The target is a methionyl-tRNA formyltransferase from Atopobiaceae, possibly just one domain of it: MAAYGCILPDELLDMFPLGCVNVHASLLPRWRGAAPIQRAVLEGDELAGASIMRVVHELDAGAYCAQVSTAVAGKTSSELLDELGHLGAEALVEAIGRIADGTAVWTEQDESLVTYAHKIEKAEMRLDPADGALVNVRRVLASTDAAPARCEVAGKGVRLMRARTCDDAVAAGEVLVSHGRVALGCADGALEVLDVKPDGKREMQASAWAAGLRADHLAWGRI

The starting binder is a 118-residue nanobody, numbered sequentially along its chain: QVQLVQSGGGLVQAGGSLRLSCAASVRNFGMFYFGWYRQAPGKQRELVADIIGKDNARYADSGKGRFTISRDNAKNTVYLQMNRLKPEDTAVYYCHAEFPKLPGEEAWGQGTQVTVSS

Computed backbone of the complex, before any changes:
Amino acid sequence: MAAYGCILPDELLDMFPLGCVNVHASLLPRWRGAAPIQRAVLEGDELAGASIMRVVHELDAGAYCAQVSTAVAGKTSSELLDELGHLGAEALVEAIGRIADGTAVWTEQDESLVTYAHKIEKAEMRLDPADGALVNVRRVLASTDAAPARCEVAGKGVRLMRARTCDDAVAAGEVLVSHGRVALGCADGALEVLDVKPDGKREMQASAWAAGLRADHLAWGRI
Amino acid sequence: QVQLVQSGGGLVQAGGSLRLSCAASVRNFGMFYFGWYRQAPGKQRELVADIIGKDNARYADSGKGRFTISRDNAKNTVYLQMNRLKPEDTAVYYCHAEFPKLPGEEAWGQGTQVTVSS
Repeated sequence: MAAYGCILPDELLDMFPLGCVNVHASLLPRWRGAAPIQRAVLEGDELAGASIMRVVHELDAGAYCAQVSTAVAGKTSSELLDELGHLGAEALVEAIGRIADGTAVWTEQDESLVTYAHKIEKAEMRLDPADGALVNVRRVLASTDAAPARCEVAGKGVRLMRARTCDDAVAAGEVLVSHGRVALGCADGALEVLDVKPDGKREMQASAWAAGLRADHLAWGRI
Repeated sequence: QVQLVQSGGGLVQAGGSLRLSCAASVRNFGMFYFGWYRQAPGKQRELVADIIGKDNARYADSGKGRFTISRDNAKNTVYLQMNRLKPEDTAVYYCHAEFPKLPGEEAWGQGTQVTVSS
């Protein structure tokens, strides 16, 4: 039986002589807890992954018997979830076979390497010109409907759906609109908006959004 | 399924201390995220502190250095120690428990009023 993040009492765990396993979406011991994929994106990890792990009484503390990984750079948390869902499912099927025939090899987590993925709060996902461009881009890439990467641009709330760092010279809190591109100035550089969802409107490309931005001194800020 | 019973709170002078307690009715206490949130009148509920695993704590800037979250696994109880209280700490404080793998599996305590007078 594979336990998918459910809480199991000691009596139920004792009913399964092979134990219970979980597919945890991190490269344990890194990112125990909730939202491990979003934390990998926010922290700029090189790799994200999934671990096939034993369910124990402490959250995500069990030994693991298989891991799979993929590169993080440039991907959204949604894209990573999809990739790791496929990779993790394949790893799980193979691991179940090895667990059932007693050939699985279990690795205990090294407690000195543990990191925790605390719950993603809406406030930490807000975009802020006082933060660096890369930090803000990582928030955009880690954004979800539940914790969106939002800001205020020209007095209106928006969610950035895709962005990248860029070389445009834009002061923190300033907005540069040029040739259908929109760049937002940050503390140590700028980010280019690629896709945006203005409050009350559908998601659109930055070029369409740029056509509606009209001001001598456009500004953006934390909402 | 999870029930949280809060205690503590009340009226205190600025600079004083309070300890909030939250007893959880759960068998696998170590698998839950626990946190303290607060809501001042006219404001949104905000995180004060949370704790996962044995002792991994996170604090909001508003209480960092003054507030301490802890847990006692033998008593299934989470605490918030609040020191050097300020009038802006006045709010209803809520204990929260969540199973992080299943977002719909959460519980809130009933809330306790903390009032800090100058």

The site is mostly loops. On the target, Gly33, Ala34 and Leu59 offer a small nonpolar patch, Cys6 to Leu8 form another stretch, and Tyr116, His118 and Lys119 lead toward the acidic Glu121 and Glu124. All structures and outcomes here come from computation, and no binding has been measured. Each candidate is compared with its parent, the best design so far.

The first candidate combines R27W, R58Y and F99L, and predicted binding is weaker. The model cannot place it with confidence, so its new contacts are unknown. In the parent, the binder's Arg27 and Arg58 form salt bridges with the target's Glu11 and Glu124. Uncharged aromatic rings cannot replace these, though no single change can be blamed.

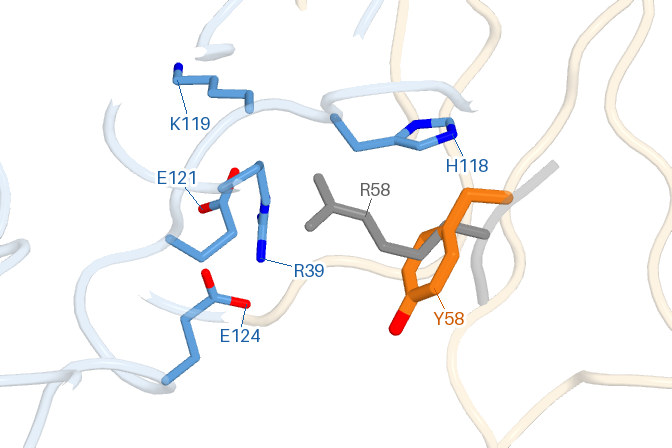
R58Y near the target's His118, Lys119 and Glu124, with the old side chain gray, the new one orange and target residues blue. Each close-up shows one of several predicted models, with close polar atoms joined by dashes; the description keeps to bonds found in a majority of the models.

H96Q, in CDR3, leaves predicted affinity about level. Histidine and glutamine both only graze the target's Lys119. Elsewhere, the binder's Glu106 gains a salt bridge to that lysine while its Tyr33 loses some packing. The parent stays.

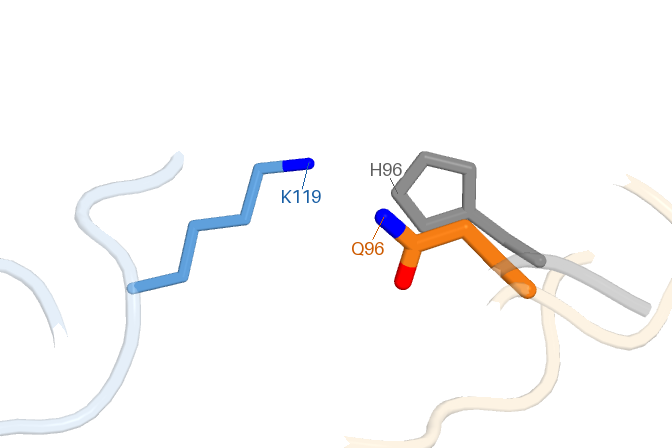
H96Q beside the target's Lys119.

With M31Q, D50F and R58I together, predicted affinity falls sharply, and no reliable pose emerges. The changes remove the binder's Asp50 side chain, which hydrogen-bonds to the target's His118, along with the charge of Arg58. Nonpolar replacements may suit this polar stretch poorly, but Met31, which rested against the target's His57 and Glu58, is replaced too.

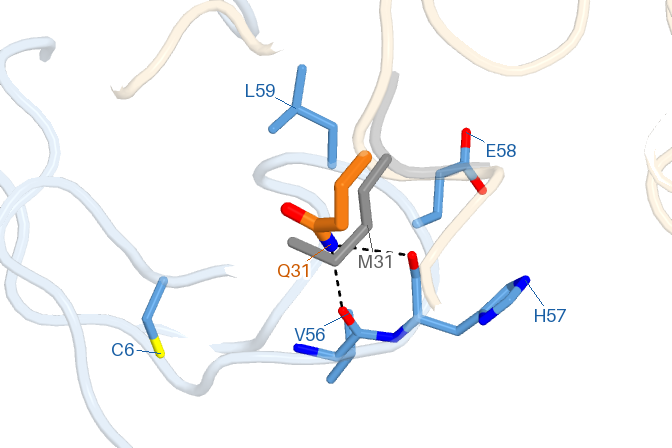
M31Q near the target's Val56, His57, Glu58 and Leu59.

K101T ranks about the same as the parent, which is kept. The binder's Lys101 has a hydrogen bond to the target's His24 and a salt bridge to Asp60, while the shorter threonine only brushes Asn22 and Asp60. Those bonds appear to be worth little overall, perhaps because burying a charge also costs it favorable contact with water.

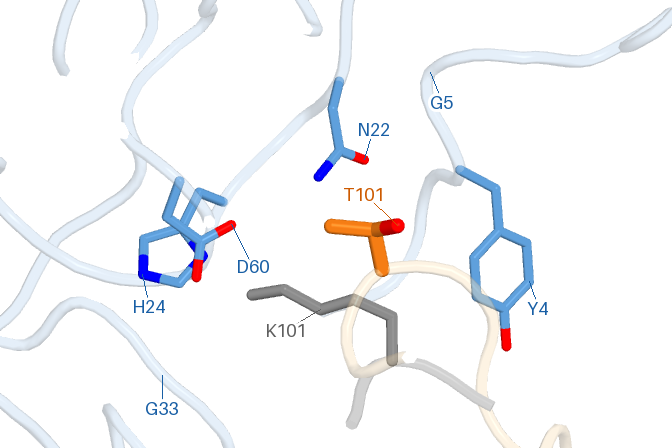
K101T with the target's Asn22, His24 and Asp60.

The predicted effect of F99I is neutral. Phenylalanine skims the target's Cys6, whereas isoleucine settles against Ile7. The extra nonpolar contact brings no clear benefit, and Phe99 remains.

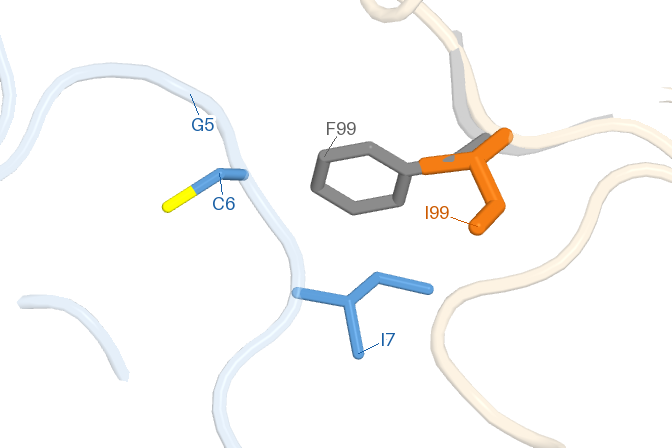
F99I next to the target's Gly5, Cys6 and Ile7.

Y33L, in CDR1, makes the modelled interaction stronger and becomes the new parent. Tyrosine spans the target's Gly33, Ala34, Leu59, His118 and Lys119, and hydrogen-bonds to the backbone of Ala34 and Ala117. Leucine keeps only the packing on Ala34 and Leu59, but the binder's Gly30 now forms a backbone-to-backbone hydrogen bond with Leu59. A smaller side chain plausibly lets the loop sit better, so fewer contacts need not mean a poorer fit.

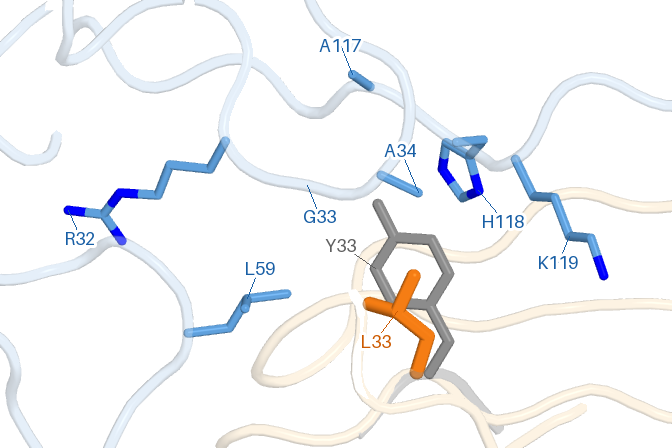
Y33L among the target's Gly33, Ala34, Leu59 and His118.

Next come M31N, L33I and N56S, and predicted affinity rises. The binder's Asn31 trades methionine's packing for a hydrogen bond to the backbone of the target's Val56. Ile33 adds the target's Gly33 to leucine's contacts, and Ser56 keeps asparagine's packing on Tyr116 and hydrogen bond to His118. The credit cannot be divided, and all three changes carry forward.

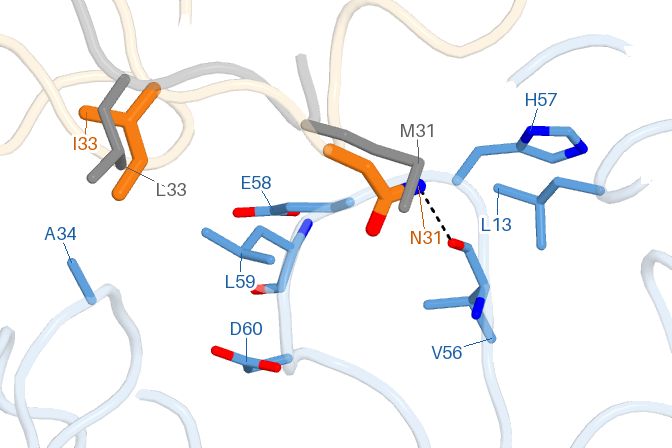
M31N and L33I near the target's Ala34, Val56, His57 and Leu59.

P100I ranks far lower. The CDR3 proline lies against the target's Ala34 and Leu59, while isoleucine touches Gly33 and Ala34 and loses Leu59. Contacts gained elsewhere do not compensate. Proline's ring restricts the backbone, so it may hold the loop in shape as well as cover this patch.

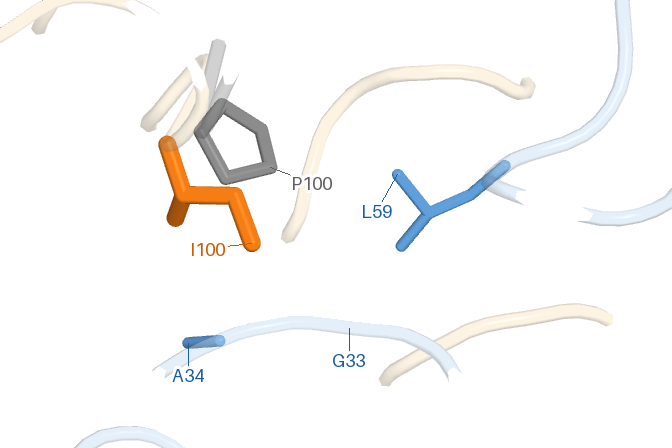
P100I facing the target's Gly33, Ala34 and Leu59.

For G53S, in CDR2, the predicted effect is positive, and serine joins the parent. Glycine hardly reaches the target's Glu58, but serine both packs against Tyr116 and hydrogen-bonds to it. The binder's Ser56 also switches to using its backbone to bond with His118. A small hydroxyl side chain seems to supply a partner for the tyrosine without crowding it.

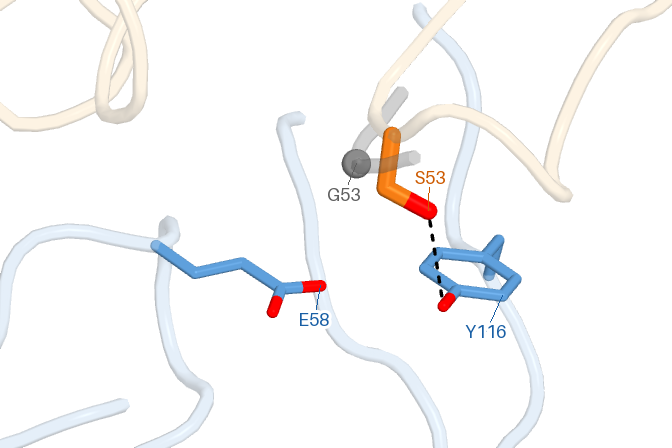
G53S with the target's Glu58 and Tyr116.

Predicted binding holds steady with E105Y, which is not kept. The binder's glutamate has no lasting contact, while tyrosine rests on the target's Leu8 and Pro9. Meanwhile the binder's Phe99 moves from Ile7 to Pro9, so packing along this stretch is reshuffled with no evident gain.

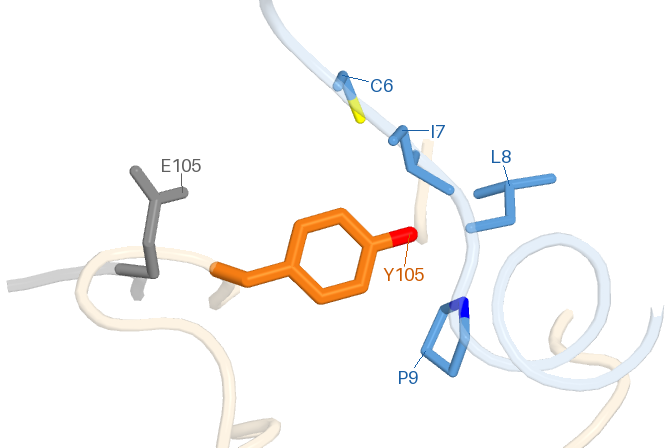
E105Y beside the target's Ile7, Leu8 and Pro9.

F99M also leaves the ranking, and the parent, unchanged. In this parent Phe99 packs on the target's Ile7, and methionine gives up that contact, while the binder's Glu98 regains a salt bridge with Lys119. Together with F99I, this suggests that position 99 tolerates different nonpolar side chains.

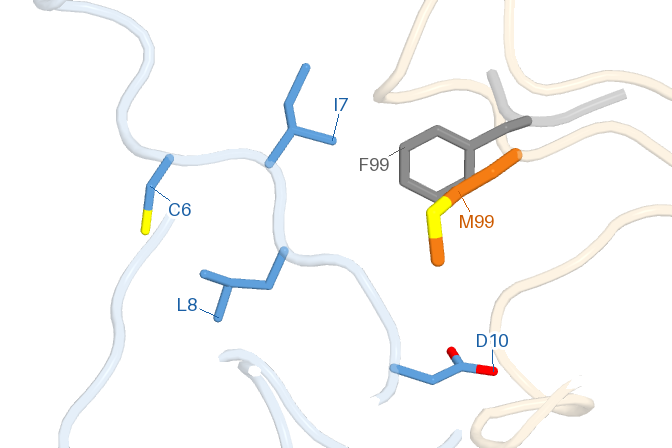
F99M near the target's Cys6, Ile7 and Leu8.

After S56L, the modelled interaction is much weaker. Leucine still lies on the target's Tyr116, but the backbone hydrogen bond to His118 disappears, as does the packing of the binder's Ile52 on the target's Gly33. Asparagine and serine both bond to His118 from here, so a bulky nonpolar group probably pushes CDR2 out of position.

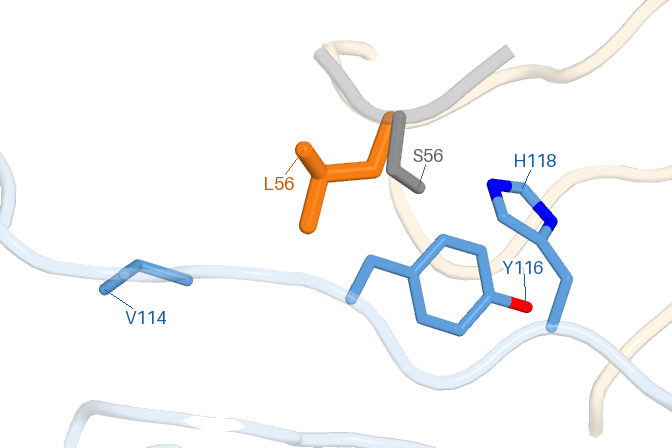
S56L beside the target's Tyr116 and His118.

Combining G30L, I33Y and L102R sends predicted affinity steeply down. The binder's Leu30 touches the target's His57 but lacks glycine's backbone bond to Leu59, and Asn31 loses its bonds to the backbone of Val56 and His57. Tyr33 still covers the nonpolar patch, and position 102 has no stable contact either way. Crowding in CDR1 would fit the earlier Y33L result, although these changes are not tested apart.

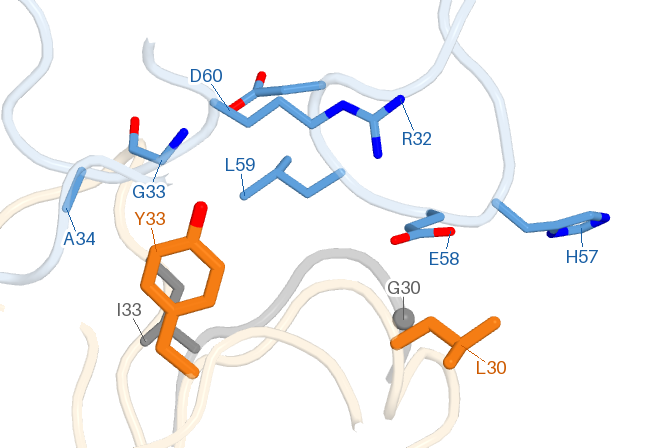
I33Y and G30L among the target's Gly33, Ala34, His57 and Leu59.

A candidate with S56P, R58L and L102I has much weaker predicted binding. Proline, which has no backbone NH to donate, loses serine's bond to the target's His118 and its packing on Tyr116. The binder's Leu58 stays against His118 but gives up arginine's salt bridge to Glu124 and hydrogen bond to the Lys119 backbone. Position 102 remains out of contact. Either CDR2 change could account for the drop.

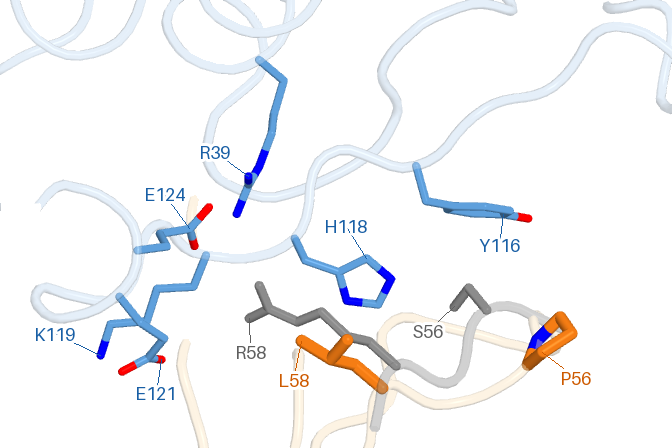
R58L and S56P near the target's Tyr116, His118, Lys119 and Glu124.

The best design overall carries M31N, Y33I, G53S and N56S. It ranks far higher than the start, and its interface is modelled with confidence: QVQLVQSGGGLVQAGGSLRLSCAASVRNFGNFIFGWYRQAPGKQRELVADIISKDSARYADSGKGRFTISRDNAKNTVYLQMNRLKPEDTAVYYCHAEFPKLPGEEAWGQGTQVTVSS

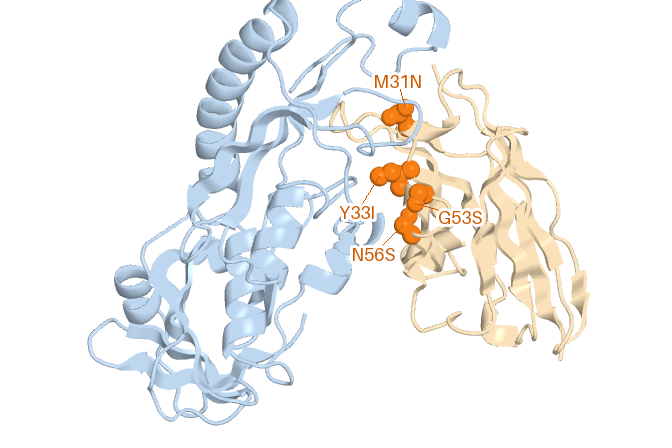
The final complex, with the target pale blue, the binder pale orange and side chains that differ from the start as orange spheres.

For this target, the predictions favor covering its Ala34 and Leu59 with an aliphatic residue at binder position 33 and proline at 100. They also favor small polar residues at 53 and 56, hydrogen-bonding to the target's Tyr116 and His118. The best design uses Gly30 and Asn31 to bond to the target backbone around Val56 to Leu59, and keeps Asp50 and Arg58 against its His118 to Glu124 stretch, though these positions were only changed in combinations. Arg58 looks worth keeping, since every candidate without it ranks lower.

The predictions argue against tyrosine at 33, isoleucine at 100 and nonpolar bulk at 56. Binder positions 96, 99, 101 and 105 tolerate the single changes tried, and extra packing along the target's Cys6 to Pro9 brings no clear predicted gain.